The target is a LysR-family regulatory helix-turn-helix protein from Thermoactinomycetaceae.

Target sequence: MEIYQLRYFLTIVKCKNFTKAAKQLHITQPALSKQMKCLEEEMRQKLLLRTRKGVQLTPEGKLLKKHAETILMEVEKVNQYIKKESV

Starting antibody Fv, with the heavy chain (HC) and light chain (LC) each numbered sequentially: VH: EVQLVESGGGLVQPGGSLRLSCAASGFTFSYAWVHWVRQAPGKGLEWVAKIIPAYGSAYYADSVKGRFTISADTSKNTAYLQMNSLRAEDTAVYYCSRGGSSSSRMLLIYWGQGTLVTVSS VL: DIQMTQSPSSLSASVGDRVTITCRASQDIYNFLAWYQQKPGKAPKLLIYSADSLKSGVPSRFSGSRSGTDFTLTISSLQPEDFATYYCQQNYSNYVYTFGQGTKVEIK

Here is the predicted structure of the unmutated complex.
């Protein structure tokens, strides 16, 4: 499981649409779809369902969403604590 | 140039509702946190809520949880604070503030001028 | 919630004085502490982030330091434009940020 896959996942959840999420991420929709398939294969669970009304979360997807938000916030803390970029 | 402009403040009765807007310009509306911070007359700063527009993840101070909702519309480069069940203690100047890029996303770097909300019977 | 206890509530000082403001966190927040300056009728401005790092454009007379959960803002030689209210703020929590209650620095 990679940090960029969590960013992709959360972006899809927000946009509810793979094409809109890919545009926001500045990648192709096939590349985004491939990465989500890789994530689901690694987790051995479906996380996203493509429906007529857009993208929905499975129960496992809802769990991942909650933890991915926390994981990404911890990454921001590490960056702030260690990198000390000029502001 | 990064700019934030709050609007939507005014006079409202207890129990009423009001929606504040924070229009942003001069940056990409995606990965920095947008915050609402309020200041009651003659009092200190109180953090109210934050959202990361790219994901829609939102968090609230206990004093407003369940009554206020922060949201963002990326197509309009605008964040909102929906305030319901307003109380006298919600009377304050409301500032929106925004983080920077990378390691500064969590900071309150850019600030608007504020919009006054008065809750009075 | 992480509580930030700031002291003093106010102080009076003359131009050229060394001014020290302290802030204590109710738990370890590492260096996730920022200092803000606010003048009457204006929005706050970020001065110090990560406990001791100056924001770009902030005069070098401002400095921040940390000892455990105790944080200090120092103005080495107070200038007329430094009369303002100062706030500390933690951004360690993933969910809720908190400010200290503020320190008003007044002209003597």
């Amino acid at each position: 499981m990679e940090i960029y896959q969590l960013r992709y996942f959360l972006t899809i959840v927000k946009c509810k649409n793979f094409t809109k999420a890919a545009k926001q991420l500045h990648i192709t929709q096939p590349a985004l779809s491939k990465q989500m398939k890789c994530l689901e294969e690694e987790m051995r669970q479906k996380l996203l369902l493509r429906t007529r009304k857009g993208v929905q979360l499975t129960p496992e997807g809802k769990l991942l969403k909650k933890h991915a938000e926390t994981i990404l916030m911890e990454v921001e803390k590490v960056n702030q604590y260690i990198k000390k970029e000029s502001v | 140039e990064v700019q934030l402009v709050e609007s939507g403040g005014g006079l409202v009765q207890p129990g009423g509702s009001l929606r504040l807007s924070c229009a942003a310009s001069g940056f990409t509306f995606s990965y920095a946190w947008v915050h609402w911070v309020r200041q009651a007359p003659g009092k200190g700063l109180e953090w109210v809520a934050k959202i990361i527009p790219a994901y829609g993840s939102a968090y609230y101070a206990d004093s407003v949880k369940g009554r206020f909702t922060i949201s963002a519309d990326t197509s309009k480069n605008t964040a909102y604070l929906q305030m319901n069940s307003l109380r006298a203690e919600d009377t304050a100047v409301y500032y929106c503030s925004r983080g920077g890029s990378s390691s500064s996303r969590m900071l309150l770097i850019y600030w608007g001028q504020g919009t006054l909300v008065t809750v009075s019977s | 919630d992480i509580q930030m206890t700031q002291s003093p509530s106010s102080l009076s000082a003359s131009v050229g004085d060394r001014v020290t403001i302290t802030c204590r966190a109710s738990q370890d927040i590492y260096n996730f502490l920022a200092w803000y300056q606010q003048k009457p009728g204006k929005a706050p401005k970020l001065l110090i982030y990560s406990a001791d790092s100056l924001k770009s454009g902030v005069p070098s007379r401002f400095s921040g330091s940390r000892s455990g959960t105790d944080f200090t803002l120092t103005i080495s030689s107070l200038q007329p434009e430094d009369f303002a209210t100062y706030y500390c703020q933690q951004n360690y929590s993933n969910y809720v940020y908190t400010f200290g209650q503020g320190t008003k620095v007044e002209i003597k």

All structures and effects on binding described here are computed estimates that have not been tested experimentally.

## Variant 1: HC Y55N and S57T

Both substitutions lie in CDR-H2, where Y55 rests against target R7, L10 and L72, and S57 hydrogen-bonds to target E69. The variant is predicted to bind far less tightly than the starting design. N55 reaches only L10, and T57 touches E69 without the hydrogen bond. A short amide probably cannot cover the leucines as the ring does, although either substitution may contribute.

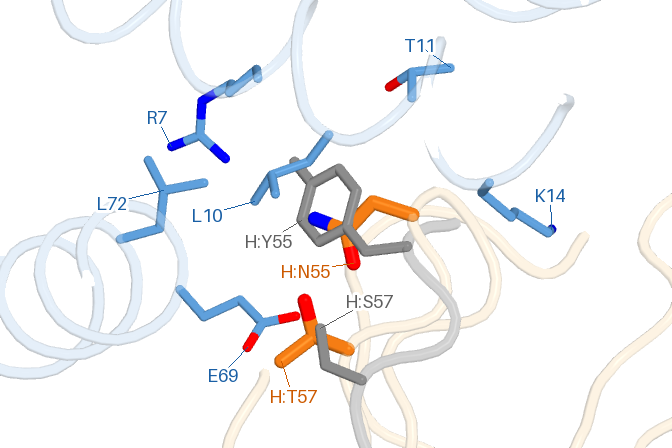
HC Y55N and S57T with target R7, L10, T11, K14, E69 and L72 (old side chains gray, new ones orange, target residues blue). Here and below, any dashes link polar atoms that lie close in one sampled model; the description keeps to bonds found in a majority of the models.

## Variant 2: HC S104D and LC Y92R

HC S104, in CDR-H3, grazes target V87, while LC Y92, in CDR-L3, forms a backbone hydrogen bond to target K77. The pair is expected to give a worse binder. D104 lies against V87, and R92 keeps the backbone bond and adds a salt bridge to target E74. Repulsion between R92 and nearby K77, or a carboxylate beside a hydrophobic valine, may outweigh that gain.

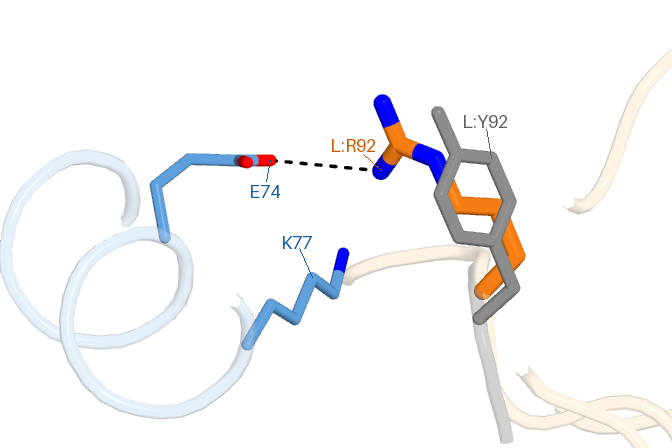
LC Y92R with target E74 and K77.

## Variant 3: HC Y55R and LC D52G

HC Y55 covers target R7, L10 and L72, whereas LC D52, in CDR-L2, has no stable contact. In the model, these substitutions leave binding about as it was, and neither is kept. R55 still spans both leucines and forms a salt bridge with target E69, though it sits near the like charge of R7. Its long aliphatic stem plausibly replaces the ring better than asparagine does.

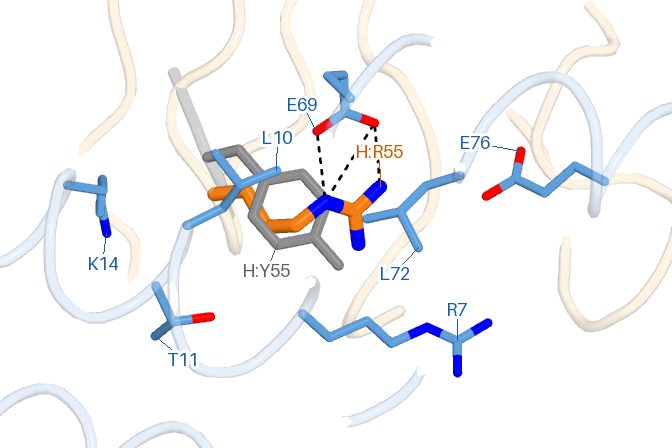
HC Y55R with target R7, L10, T11, K14, E69, L72 and E76.

## Variant 4: HC Y59R and LC Y95G

HC Y59 (CDR-H2) and LC Y95 (CDR-L3) both contact target M73, and Y95 also hydrogen-bonds to target T70. The resulting binder is predicted to be about as tight as the starting design, which is retained. R59 stays against M73 and pairs with target E69, while G95 loses contact. New interactions, including a salt bridge from HC R105 to target E76, may offset the missing LC ring.

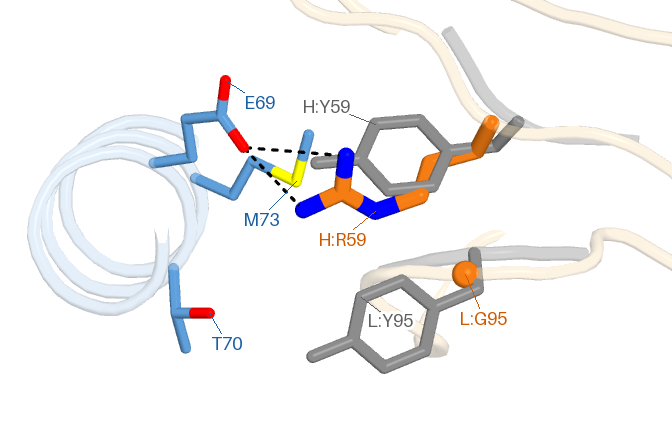
HC Y59R and LC Y95G with target E69, T70 and M73.

## Variant 5: HC G56K, HC S103V and LC F32L

HC G56 (CDR-H2) lies just within reach of target K14, and HC S103 (CDR-H3) contacts target N79 and hydrogen-bonds to E85. LC F32 (CDR-L1) sits against target K77, Q80 and Y81. The computed effect on binding is strongly unfavorable. The complex cannot be modeled reliably, so the new contacts are unknown. A lysine near K14, a lost hydroxyl and a lost aromatic ring are all possible causes.

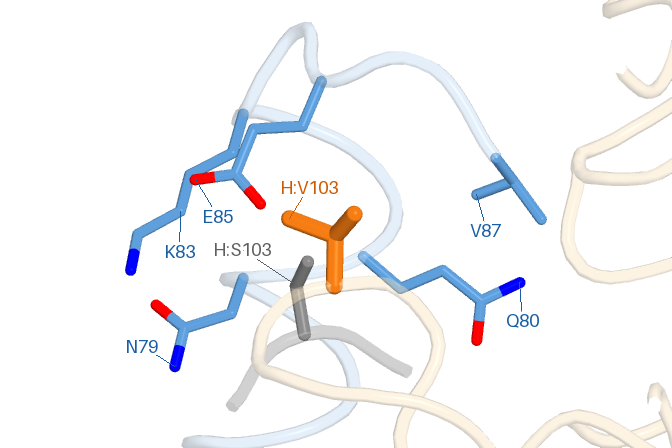
HC S103V with target N79, Q80, K83, E85 and V87.

## Variant 6: LC K55Q and N94L

K55, in CDR-L2, leans on target V87. N94, in CDR-L3, contacts target M73 and hydrogen-bonds to E74 and K77. Predicted affinity is lower than that of the starting design. L94 touches the same residues but cannot hydrogen-bond to them, which probably suits this charged patch poorly. Q55 only brushes target S86 and V87, and LC Y49 also loses its hold on V87.

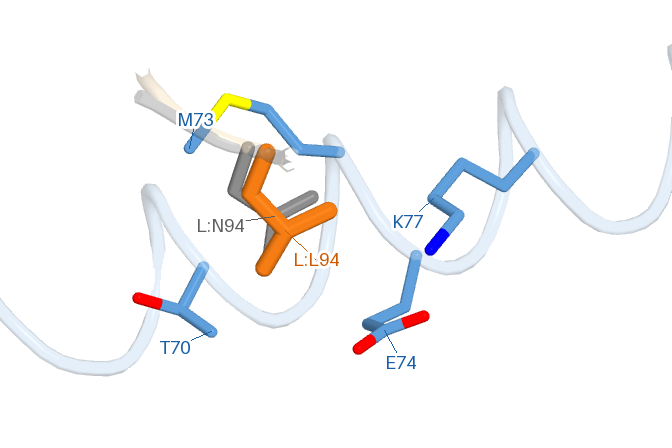
LC N94L with target T70, M73, E74 and K77.

## Variant 7: LC Y49L and S93K

Framework residue Y49 lies against target V87 and hydrogen-bonds to the backbone of E85 and V87, in the target's terminal loop. S93, in CDR-L3, grazes target K77. The modeled complex is less tight than the starting one. Neither new side chain makes a lasting contact. Leucine offers the loop no polar group, and a lysine near K77 may be unwelcome, but these effects cannot be separated.

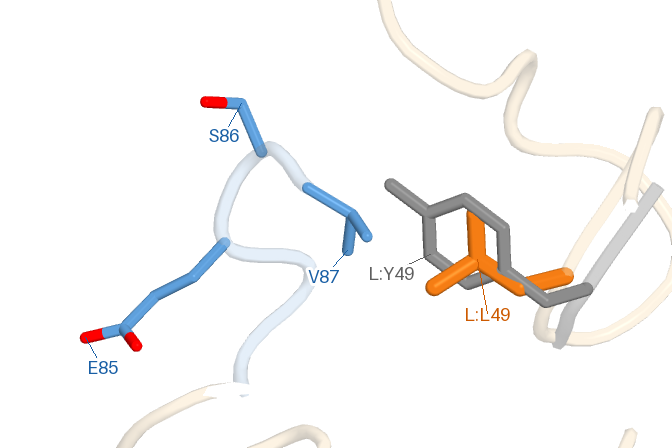
LC Y49L with target E85, S86 and V87.

## Variant 8: HC Y31Q and Y59W

Y31, in CDR-H1, skims target T11, Q24 and L25, and Y59 contacts target M73. This variant is expected to be a better binder and becomes the best design so far. Q31 makes no stable contact, while W59 covers target E69 as well as M73. HC R105 also leaves the vicinity of target R7 and pairs with E76. The broader indole surface is a plausible source of the gain, though Y59W is not tested alone.

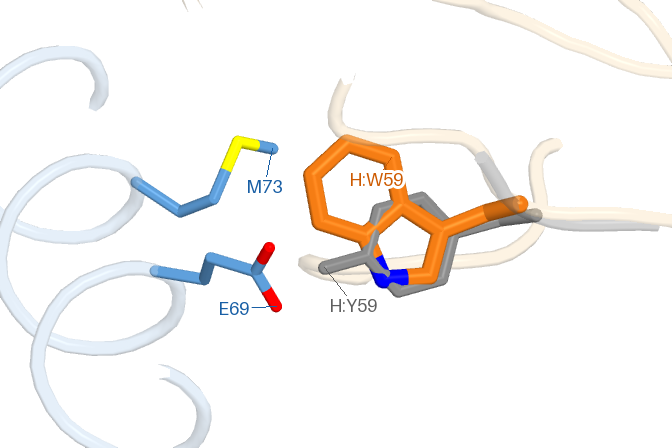
HC Y59W with target E69 and M73.

## Variant 9: LC Y92Q and Y97F

Within CDR-L3, Y92 now lies along target K77 in addition to making its backbone hydrogen bond, while Y97 has no stable contact. Together the substitutions are predicted to reduce binding. Q92 preserves only the backbone bond, and F97 stays off the target. The aromatic ring at 92 probably supports the lysine's aliphatic stem, although an indirect effect of Y97F remains possible.

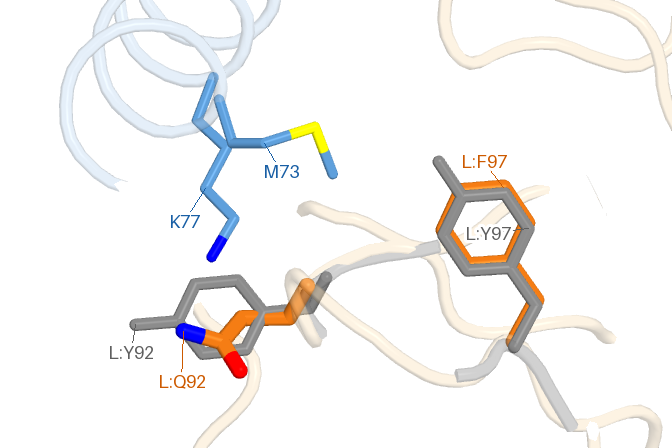
LC Y92Q and Y97F with target M73 and K77.

## Variant 10: HC K50Y and LC N31L

HC K50, in CDR-H2, has marginal contact with target M73, and LC N31, in CDR-L1, rests against target Y81. The modeled binder is much looser than the best design so far. Both new residues keep those contacts, while HC Y55 loses target R7 and LC Y30 loses Y81. These modest changes do not readily explain so large a decline.

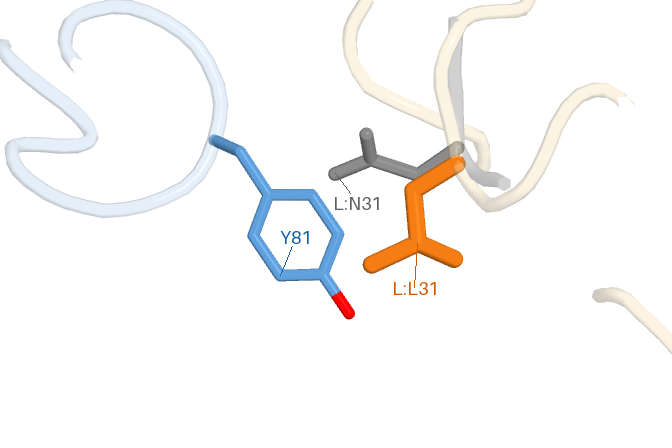
LC N31L with target Y81.

## Variant 11: HC S57R and LC F32Q

HC S57 hydrogen-bonds to target E69, and LC F32 contacts target K77, Q80 and Y81. The predicted effect is strongly unfavorable. R57 forms a salt bridge with E69 and Q32 hydrogen-bonds to Q80, but position 32 no longer reaches K77, and LC N31 comes away from Y81. The new polar bonds may fail to replace the aromatic surface, or arginine may be too bulky at 57.

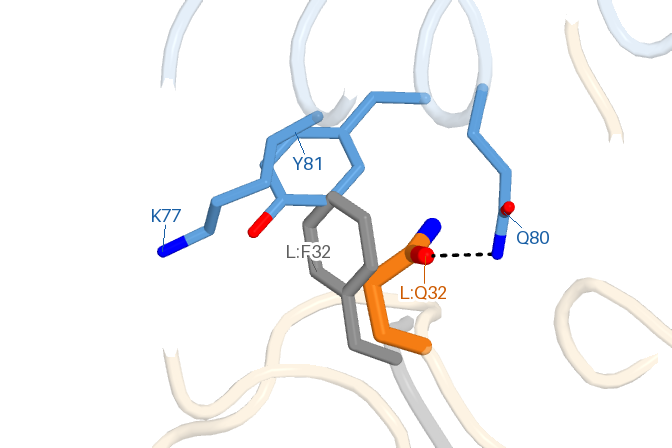
LC F32Q with target K77, Q80 and Y81.

## Variant 12: HC P53L, HC S102G and LC F32Y

HC P53 (CDR-H2) makes a backbone hydrogen bond to target K14, and HC S102 (CDR-H3) lightly touches target E76, K83 and E85. LC F32 sits against target K77, Q80 and Y81. Computed affinity is similar to that of the best design so far, which stands. L53 keeps the backbone bond, and G102 remains peripheral. Y32 retains the ring's contacts and adds a hydrogen bond to the K77 backbone, a benefit that is either small or offset by the HC substitutions.

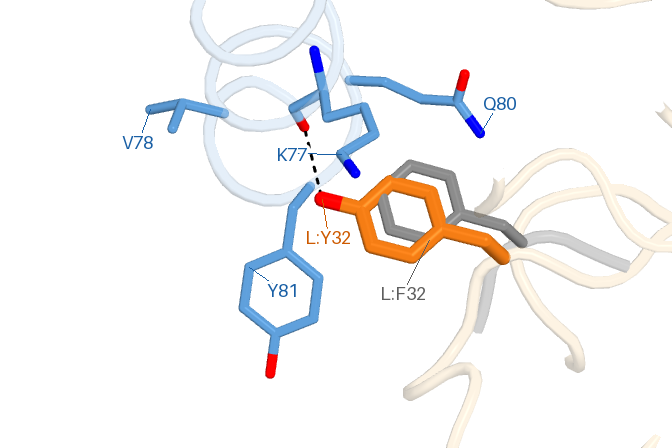
LC F32Y with target K77, V78, Q80 and Y81.

## Variant 13: HC F29D, HC G56D and LC F32Y

HC F29, in CDR-H1, has no stable contact, HC G56 grazes target K14, and LC F32 contacts target K77, Q80 and Y81. The complex is predicted to be tighter, and all three substitutions are carried forward. D29 stays off the target, D56 settles against K14, and Y32 again bonds to the K77 backbone. An acidic side chain should complement K14, although no salt bridge appears. Since F32Y was also part of a neutral variant, the HC substitutions may matter here.

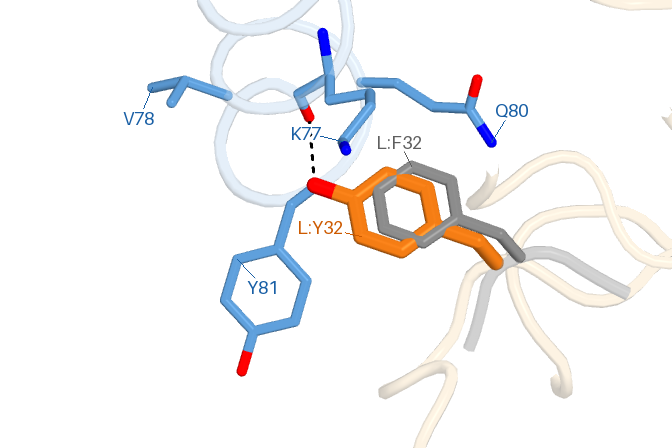
LC F32Y with target K77, V78, Q80 and Y81.

## Variant 14: HC S104T, LC Y30G and LC Y49H

HC S104 and LC Y30 (CDR-L1) lightly touch target V87 and Y81, respectively, while LC Y49 holds target E85 and V87. The change is expected to be neutral and is not adopted. G30 loses contact and H49 only skims the terminal loop, but T104 rests against V87 and LC S50 gains a hydrogen bond to target Q80. These gains may compensate, suggesting that the Y49 hydrogen bonds are not indispensable.

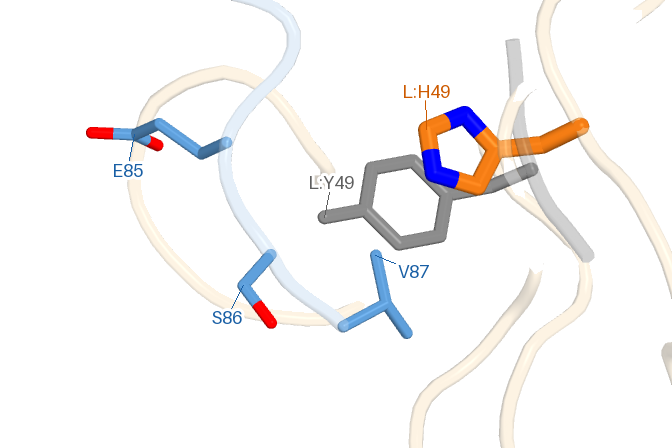
LC Y49H with target E85, S86 and V87.

## Variant 15: HC D56G and LC Y92L

HC D56 contacts target K14, and LC Y92 lies along target K77. Restoring the glycine while replacing the tyrosine reduces predicted binding. G56 hardly reaches K14, and L92 keeps only the backbone hydrogen bond to K77. The result fits a useful role for the aspartate, the ring or both.

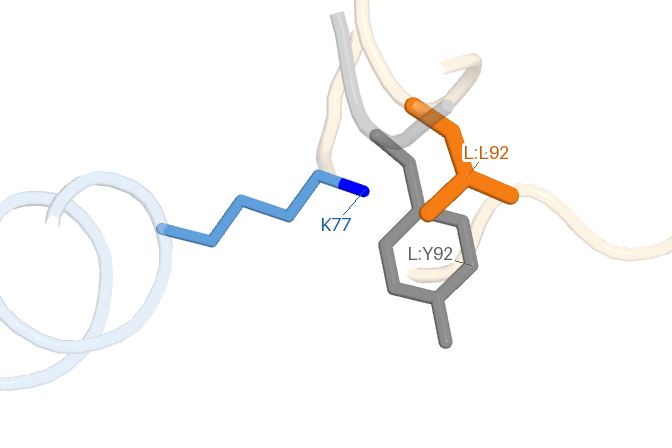
LC Y92L with target K77.

## Variant 16: HC P53E and Y55Q

P53 makes its backbone hydrogen bond to target K14, while Y55 now hydrogen-bonds to target R7 and covers L10 and L72. The resulting binder is modeled as looser than the best design so far. E53 loses the backbone bond and only brushes K14, despite their opposite charges. Q55 reaches L10 alone, as asparagine did, which suggests that spanning both leucines matters.

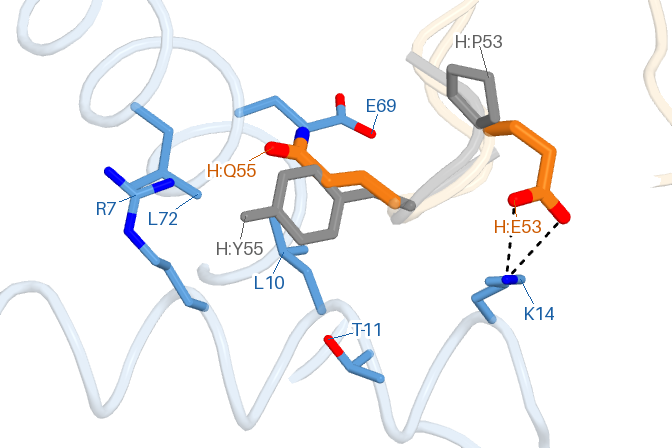
HC Y55Q and P53E with target R7, L10, T11, K14, E69 and L72.

## Variant 17: HC Q31Y and W33Y

In CDR-H1, Q31 has no stable contact, and W33 lies against target M73 and E76. The predicted effect is favorable, and both substitutions are kept. The restored Y31 grazes target L25, and Y33 touches M73 and E76 only lightly. HC R105 rests against E76, though near target R7 again, and LC S50 bonds to target Q80 while LC N94 loses its bond to K77. The smaller ring may let neighboring residues settle, but the contacts do not clearly explain the gain.

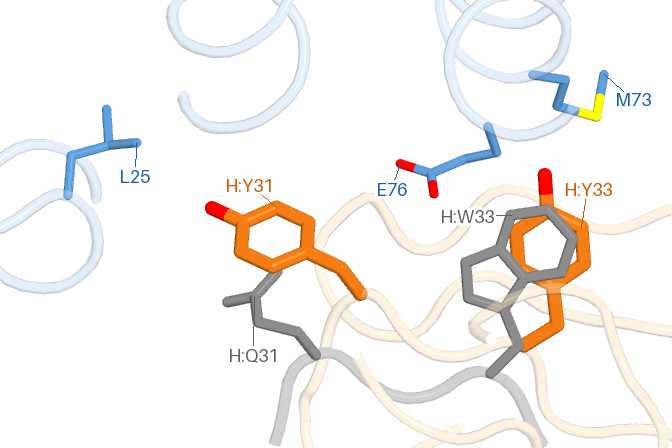
HC W33Y and Q31Y with target L25, M73 and E76.

## What the target asks of a binder

Variant 17 is the best design overall, with a confidently modeled interface and far stronger predicted binding than the start. It carries HC F29D, W33Y, G56D and Y59W, together with LC F32Y.

Final sequence: VH: EVQLVESGGGLVQPGGSLRLSCAASGFTDSYAYVHWVRQAPGKGLEWVAKIIPAYDSAWYADSVKGRFTISADTSKNTAYLQMNSLRAEDTAVYYCSRGGSSSSRMLLIYWGQGTLVTVSS VL: DIQMTQSPSSLSASVGDRVTITCRASQDIYNYLAWYQQKPGKAPKLLIYSADSLKSGVPSRFSGSRSGTDFTLTISSLQPEDFATYYCQQNYSNYVYTFGQGTKVEIK

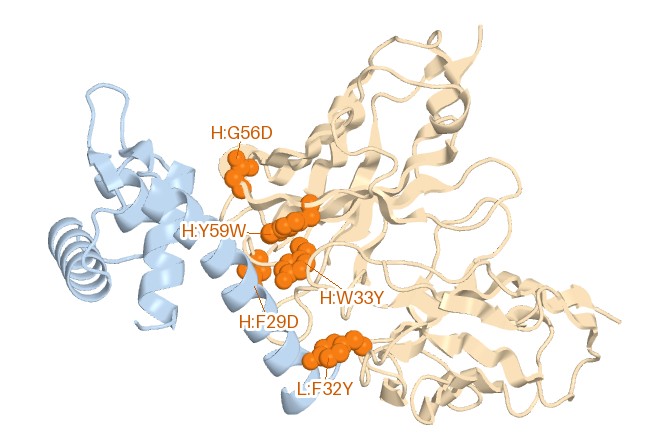
The final complex, with the target pale blue, the binder pale orange and side chains that differ from the start shown as orange spheres.

The predictions favor broad side chains against the target's helices, although every inference rests on combined substitutions. HC 55 needs to span target L10 and L72, as tyrosine does and arginine can. Tryptophan at HC 59 suits target E69 and M73, while tyrosines at LC 32 and 92 flank target K77, with Y32 extending to Q80 and Y81.

Around these rings, the models favor small polar residues: aspartate at HC 56 beside target K14, serine at HC 57 for E69, and asparagine at LC 94 for E74. In the final complex, CDR-H3 engages target E76 through R105 and Q80 through M106 and L107, while LC Y49, K55 and S56 hold the terminal loop at V87.

The predictions argue against amides at HC 55, nonaromatic residues at LC 32 or 92, and leucine at LC 49 or 94. They also suggest caution with positive charges near target K14 and K77, and no variant that introduces a salt-bridging arginine improves predicted binding.